# Nanobody mutations at the surface of an MmcQ-like protein

The target is an MmcQ-like protein from Porphyromonas: MTDIIQVREFCLSLPEATESFPFDDQTLVFKVMGKIFAIIPLDEEKESVALKSTEEVARKIRERYDSNVIPAPHLNKKYWSRIRLQREIPSALVEQLIKHSYCCVVKKLPKYLIKEYPQLLSVDDEAFDF

The starting nanobody, numbered sequentially along its chain, is: EVQLQASGGGFVQPGGSLRLSCAASGSRLLLFLMGWFRQAPGKEREFVSAILNSRSSTSYYADSVKGRFTISRDNSKNTVYLQMNSLRAEDTATYYCAPVGLRFTPSGYKYWGQGTQVTVSS

Here is the predicted structure of the unmutated complex.
Amino acid sequence: MTDIIQVREFCLSLPEATESFPFDDQTLVFKVMGKIFAIIPLDEEKESVALKSTEEVARKIRERYDSNVIPAPHLNKKYWSRIRLQREIPSALVEQLIKHSYCCVVKKLPKYLIKEYPQLLSVDDEAFDF
Amino acid sequence: EVQLQASGGGFVQPGGSLRLSCAASGSRLLLFLMGWFRQAPGKEREFVSAILNSRSSTSYYADSVKGRFTISRDNSKNTVYLQMNSLRAEDTATYYCAPVGLRFTPSGYKYWGQGTQVTVSS
Repeated sequence: MTDIIQVREFCLSLPEATESFPFDDQTLVFKVMGKIFAIIPLDEEKESVALKSTEEVARKIRERYDSNVIPAPHLNKKYWSRIRLQREIPSALVEQLIKHSYCCVVKKLPKYLIKEYPQLLSVDDEAFDF
Repeated sequence: EVQLQASGGGFVQPGGSLRLSCAASGSRLLLFLMGWFRQAPGKEREFVSAILNSRSSTSYYADSVKGRFTISRDNSKNTVYLQMNSLRAEDTATYYCAPVGLRFTPSGYKYWGQGTQVTVSS
């Protein structure tokens, strides 16, 4: 994934994913069952996506990709990172990080939603190879 | 809802230039990726170009128009432009502006207008 169009298309391919502008018209937000799993800022010249992860994954990707992966502004910086969509960031890694963020959010949903929408568990949260 | 108004077509000789305009209003989500499609008689509509409604303004082009056409936006006017240079007979078509869907497919068919005719002829 090399641009925010590809990121958007992938986010919307995930089960029950929706998009909206809940804060303003410059912040594209993706939710599953009302919970945010990805954010695309539209008011920046350089394209990026903010994603949630475990604390361990956030630490490792920020170390590995330095200036291209930073704590997300205005979000819980422990779990939310902003990933700049640059050539140095592998496309497969961005896809893997989107799936990971989705799974982190789904894992904390109330159990009755998982029972009602079992497809929420169909997304594979693969281990990262750092 | 979305309202789209394409204009700027006309007759031009090969090698000439035209500038198309698309005034757009409506849902931010439908206007997120806007672009141009064209349809020649007896052919299916084909993708020409698209631009993101974002500060990055990332743009996309069909191979047949790369280097000759330039898409742009004017945020203050909610208008998308297509500057068409080095026009060829093969560019003759009705041009439509529209929201651009997944994999650069047409979307929002109910919002498409009559389009604007571009005719390239000696």

All structures and binding effects described here are computed, not measured.

## CDR2 and CDR3

Binder S56 hydrogen-bonds to target E47, and binder R103 makes a backbone hydrogen bond to target E9. What do S56L and R103Y do together?

Predicted affinity decreases sharply, and the complex cannot be modelled reliably. Leucine lacks serine's hydroxyl, so losing the bond to target E47 is a plausible cause, though R103Y may contribute.

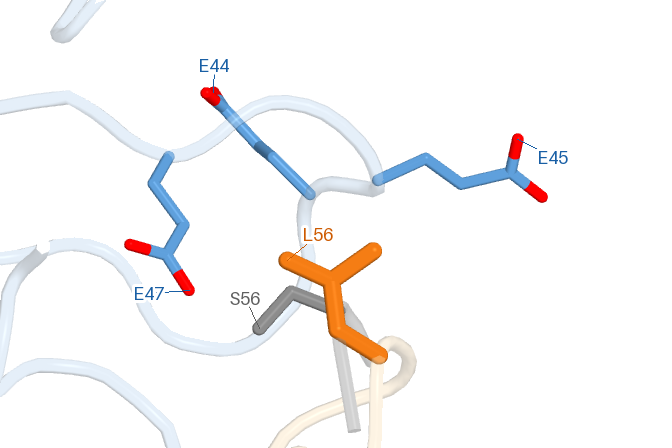
Binder S56L near target E44, E45 and E47, with the old side chain gray, the new one orange and target residues blue. Each close-up shows one of several predicted models, with close polar atoms joined by dashes; a bond that most other predictions lack is treated as absent in the text.

In CDR3, binder L102 rests against target E9, while binder K110 has no lasting partner. How does L102P with K110D fare?

Predicted affinity increases, and this design becomes the incumbent. The proline meets target L12, and the aspartate stays out of contact. Binder F32 trades target L42 for E19 and F21, while binder R55 loses its salt bridge to target E45. Proline may stiffen the loop usefully, but neither mutation is tested alone.

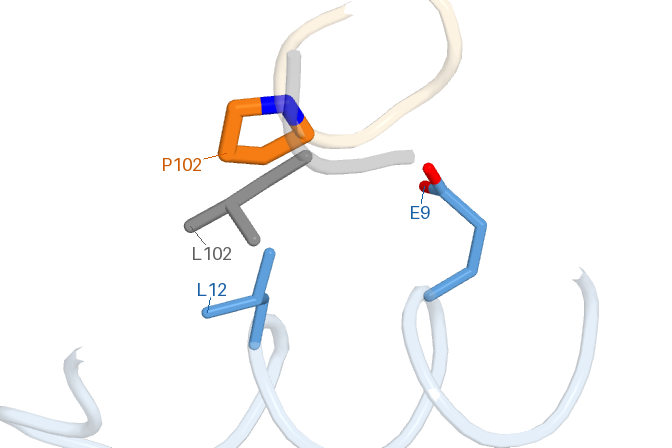
Binder L102P beside target E9 and L12, with the old binder laid onto the new pose.

Binder N53 in CDR2 grazes target L42, and binder G108 in CDR3 makes no consistent contact. What follows from N53R with G108E?

The pair is expected to hurt badly. No dependable pose emerges, so contacts cannot show which mutation is responsible.

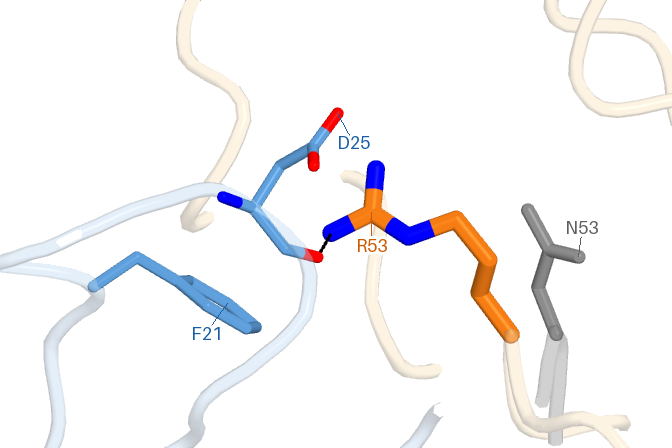
Binder N53R with target F21 and D25.

## CDR1 and the target's loops

Binder F32 in CDR1 lies against target R8, E19, F21 and L28. What if F32L accompanies N53R, at the position that skims target L42?

This combination is predicted to boost binding, and both mutations join the incumbent. The leucine keeps target R8, F21 and L28, and the arginine hydrogen-bonds to the backbone of target D25. Framework Y60 of the binder gains hydrogen bonds to target D3 and Q6. Arginine evidently can fit here, so the previous round's trouble may have come from G108E or from pairing binder R53 with the bulkier F32.

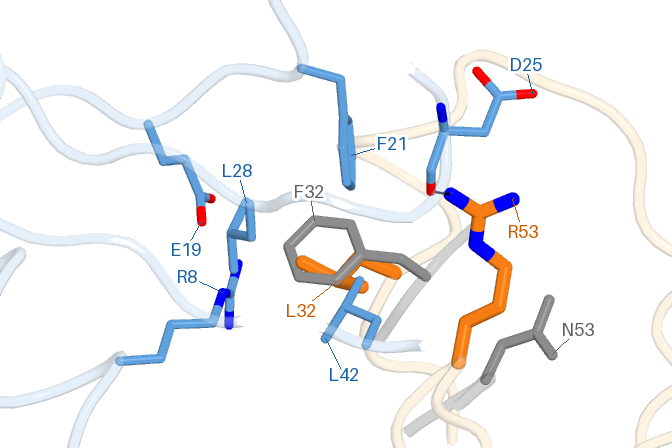
Binder F32L and N53R among target R8, E19, F21, D25, L28 and L42.

Binder S56 still bonds to target E47, while binder F104 in CDR3 has no regular partner. What is the effect of S56F with F104V?

Predicted affinity falls steeply, with no trustworthy pose. A large nonpolar ring probably suits this acidic loop poorly, although the share due to F104V is unknown.

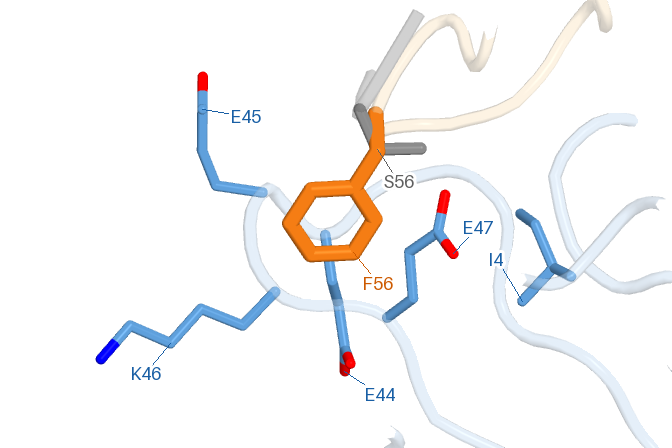
Binder S56F laid onto the earlier pose, near target I4, E44, E45, K46 and E47.

In CDR2, binder S54 touches target L42. Binder R55 bonds to that residue backbone to backbone and lies along target D43, E44 and E45. How do S54A and R55F compare with the incumbent?

They are predicted to diminish binding greatly. Both positions keep their contacts, but CDR1 shifts: binder R28 loses contact with target F21 and D25, which binder L30 picks up. Removing a positive charge beside three acidic residues may explain the cost, though S54A could also matter.

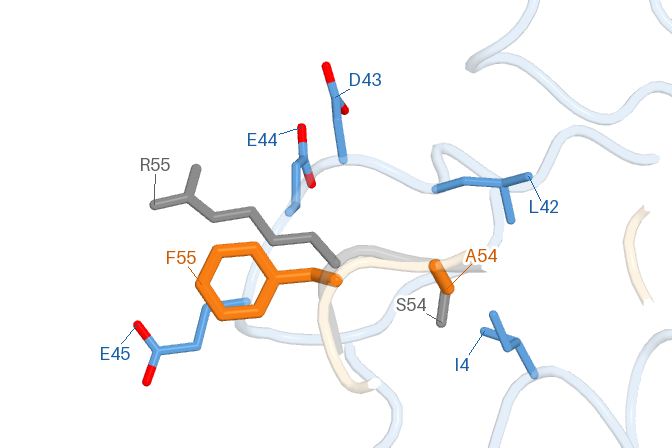
Binder R55F and S54A beside target I4, L42, D43, E44 and E45.

Binder L29 in CDR1 covers target E19, S20 and F21. What happens when L29I is combined with S56Y, at the serine bonded to target E47?

A large decrease in predicted affinity follows, and the binder has no reliable placement. Tyrosine has a hydroxyl, but probably holds it too far out to replace serine's. The altered branching of isoleucine may add to the loss.

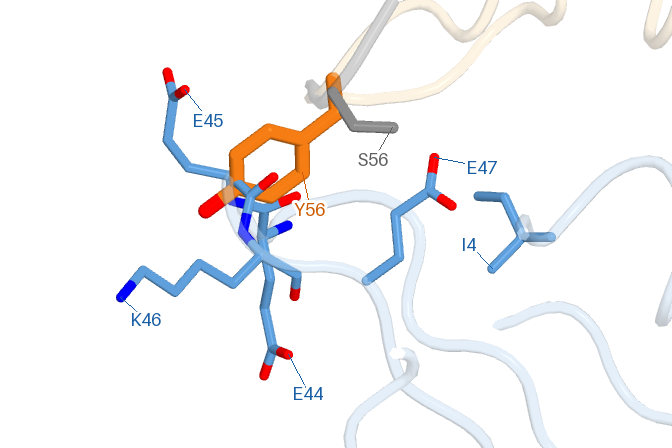
Binder S56Y laid onto the earlier pose, with target I4, E44, E45, K46 and E47.

## Around target I5 and F21

In CDR2, binder T58 sits against target D3 and I5 and hydrogen-bonds to target E47, while binder S59 brushes target I5. What do T58L and S59L bring?

They are expected to hurt considerably. Binder L58 only skims target I5 and E47, binder L59 makes no lasting contact, and binder Y60 no longer rests against target D3. Threonine seems to suit this mixed surface by offering both a methyl group and a hydroxyl.

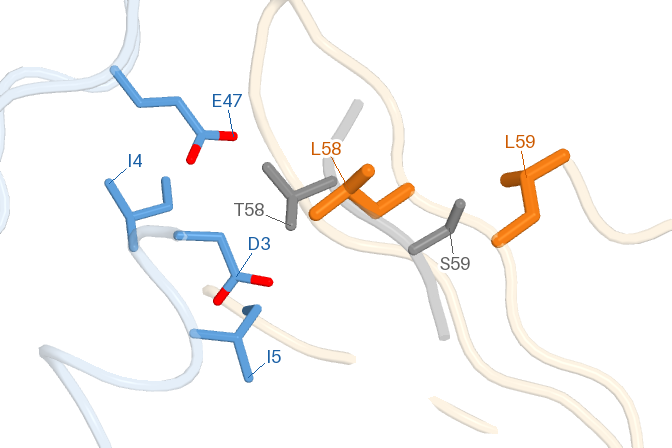
Binder T58L and S59L near target D3, I4, I5 and E47.

Binder L29 spans target E19 to F21, and binder T58 links target D3, I5 and E47. How do the aromatic mutations L29Y and T58F fare?

Predicted binding diminishes sharply, and no credible pose is found. Either ring could crowd its site, and phenylalanine cannot supply threonine's hydrogen bond.

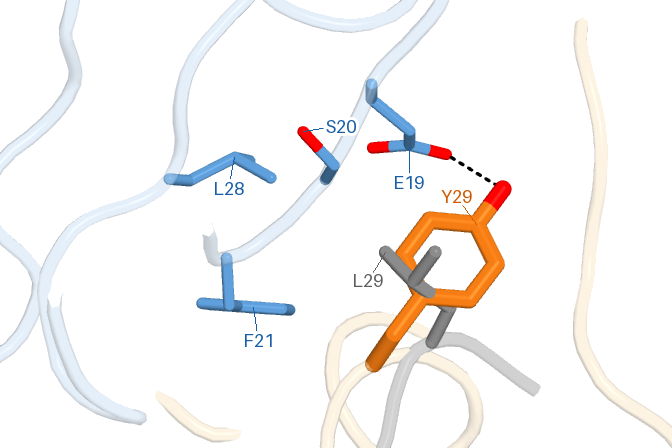
Binder L29Y with target E19, S20, F21 and L28.

Binder R28 in CDR1 leans on target F21 and forms a salt bridge with target D25, while binder P102 now just reaches target E9. What comes of R28T with P102T?

This round brings a large drop in predicted affinity. Neither threonine holds a contact, and binder Y60 loses its hydrogen bonds to target D3 and Q6. Threonine is probably too short to replace arginine and lacks its charge, though losing the proline may also count.

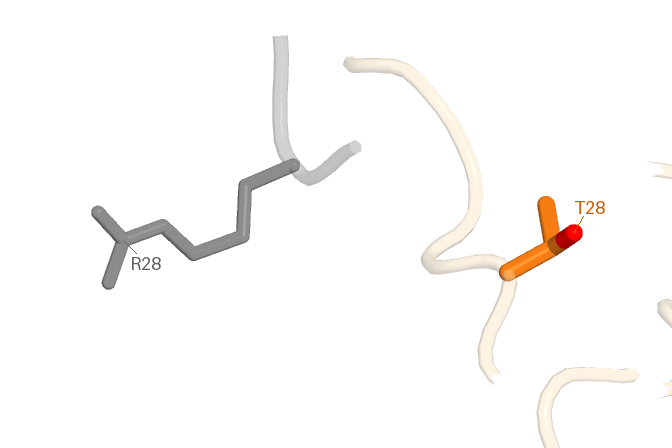
Binder R28T, with the old binder laid onto the new pose and no target residue close enough to draw.

## The acidic loop and the CDR3 edge

Binder L29 contacts target E19, S20 and F21, and binder R55 runs along target L42 to E45. What do L29N and R55E change?

Predicted affinity decreases greatly. The asparagine disengages, and binder R28 stops lying against target F21 and D25. The glutamate keeps the backbone bond and neighbouring contacts, but puts a negative charge beside an acidic stretch. Repulsion and lost hydrophobic contact are both plausible costs.

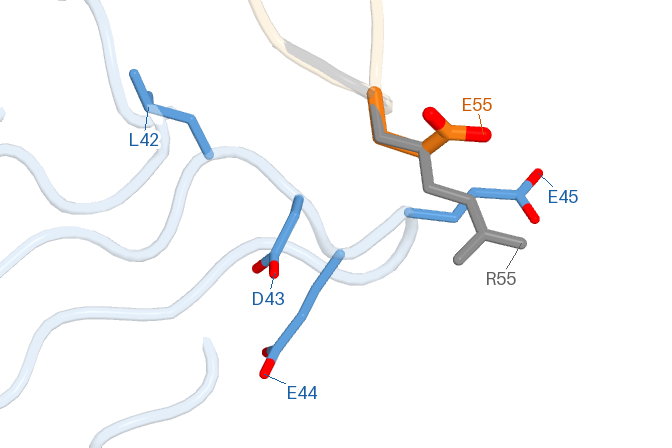
Binder R55E alongside target L42, D43, E44 and E45.

Binder L30 in CDR1 has no persistent contact, and binder P102 only grazes target E9. What results from L30G with P102G?

The mutations are expected to hurt severely. The binder adopts a different pose, with G30 brushing target D25 and G102 brushing target E19 and F21. Glycines may loosen the loops, which suggests that residues with little contact can still shape the interface.

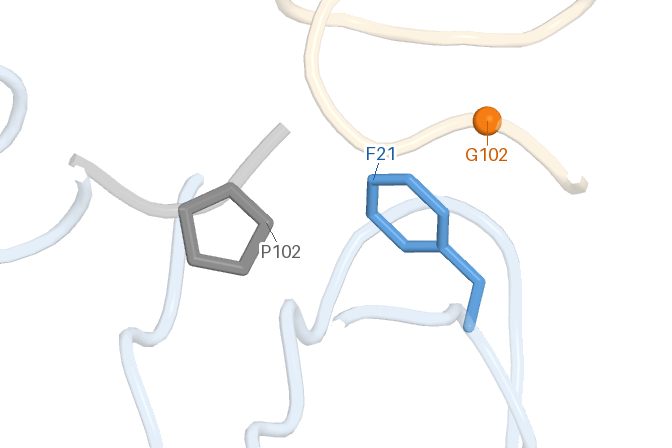
Binder P102G near target F21, with the old binder laid onto the new pose.

Binder T58 touches target D3 and I5 and bonds to target E47, whereas binder G101 in CDR3 has no stable partner. How does T58N with G101N turn out?

It is predicted to diminish binding heavily, leaving the pose uncertain. Asparagine is polar but may not reproduce threonine's fit, or CDR3 may need glycine's backbone freedom.

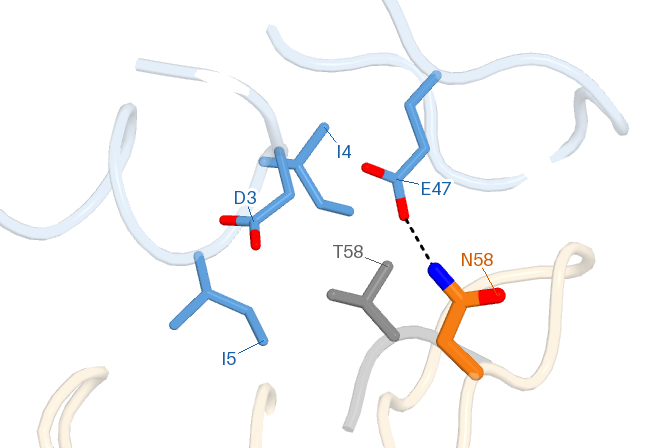
Binder T58N among target D3, I4, I5 and E47.

## Around target L28 and E47

Binder L32 nestles against target R8, F21 and L28, while binder F104 makes no regular contact. What is the effect of L32Q with F104Y?

Predicted affinity decreases. The glutamine loses its hold on the patch, and binder R28 and L29 also shed contacts. The tyrosine reaches target I5 and E9, but this apparently cannot offset the loss of a nonpolar anchor in CDR1.

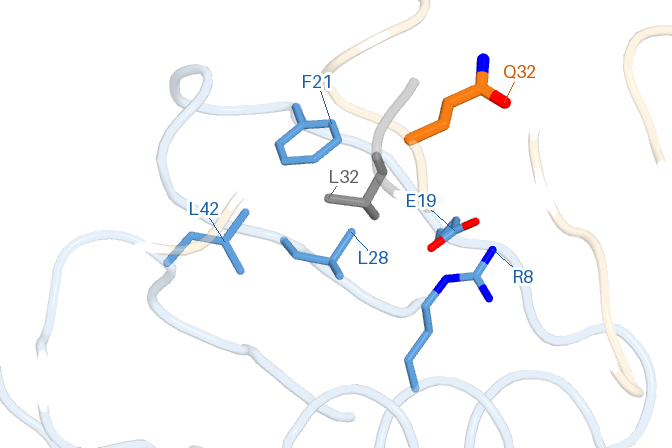
Binder L32Q with target R8, E19, F21, L28 and L42.

What about L32Y at that same patch, together with S56P at the binder serine that bonds to target E47?

The pair is expected to hurt greatly. The tyrosine retains leucine's contacts and adds hydrogen bonds to target R8 and E19. The proline touches target E45 instead of E47, and binder R28, L29 and R55 lose contacts. The missing serine bond or a distorted CDR2 may outweigh the new bonds, although tyrosine's bulk could itself disturb CDR1.

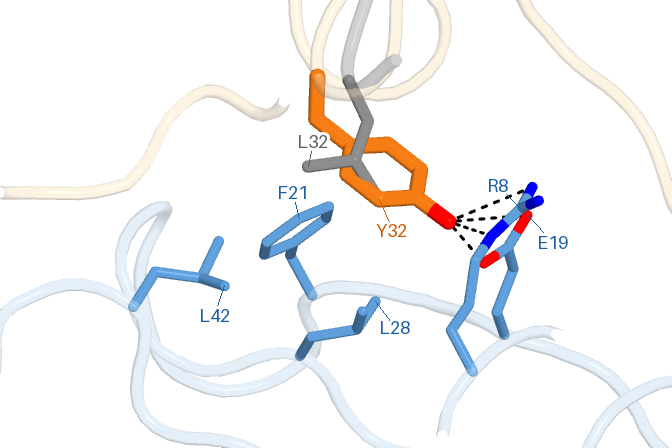
Binder L32Y among target R8, E19, F21, L28 and L42.

Binder R28 touches target F21 and pairs with the charge of target D25, and binder S56 bonds to target E47. Where do R28Y and S56N lead?

They are predicted to diminish binding. The tyrosine hydrogen-bonds to target D25 and the asparagine to the backbone of target E45, while binder Y60 loses target D3 and I5. These new bonds seem to be poorer substitutes for the salt bridge and the link to target E47.

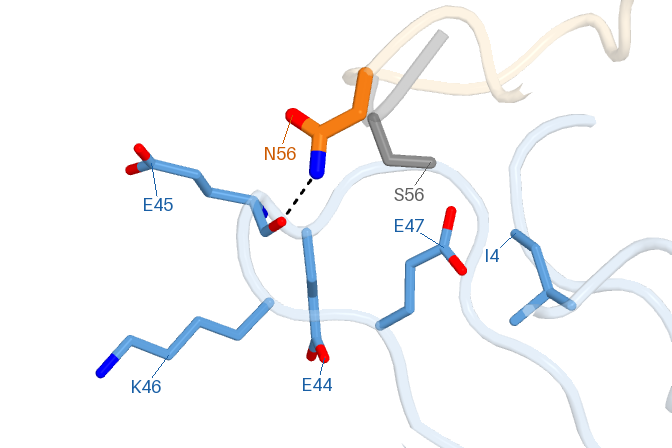
Binder S56N near target I4, E44, E45, K46 and E47.

## The whole interface

The best design carries F32L, N53R, L102P and K110D, and its predicted affinity is far higher than the start's: EVQLQASGGGFVQPGGSLRLSCAASGSRLLLLLMGWFRQAPGKEREFVSAILRSRSSTSYYADSVKGRFTISRDNSKNTVYLQMNSLRAEDTATYYCAPVGPRFTPSGYDYWGQGTQVTVSS

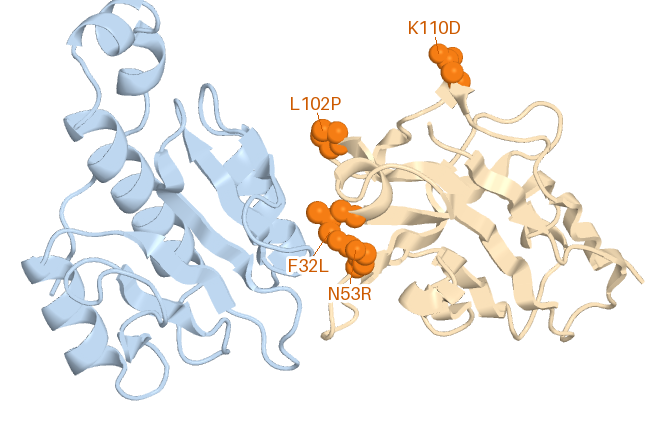
The final complex, with the target pale blue, the binder pale orange and side chains that differ from the start as orange spheres.

Because the mutations come in pairs, preferences at single positions are inferences. In CDR1, the predictions favor arginine at binder position 28 to pair with target D25, and leucines at 29 and 32 around target F21. In CDR2, they favor binder R53 reaching the backbone of target D25, a positive R55 along the acidic loop, and the small hydroxyl-bearing S56 and T58 bonded to target E47. Binder L33, L52 and Y60 supply nonpolar surface against target I5, with Y60 also bonding to target D3 and Q6. CDR3 contributes a backbone bond from binder R103 to target E9, and may benefit from proline at 102.

The predictions disfavor designs that put bulky residues or proline at binder position 56, replace T58, remove the positive charge at 28 or 55, place polar amides at 29 or 32, or introduce glycines at both 30 and 102.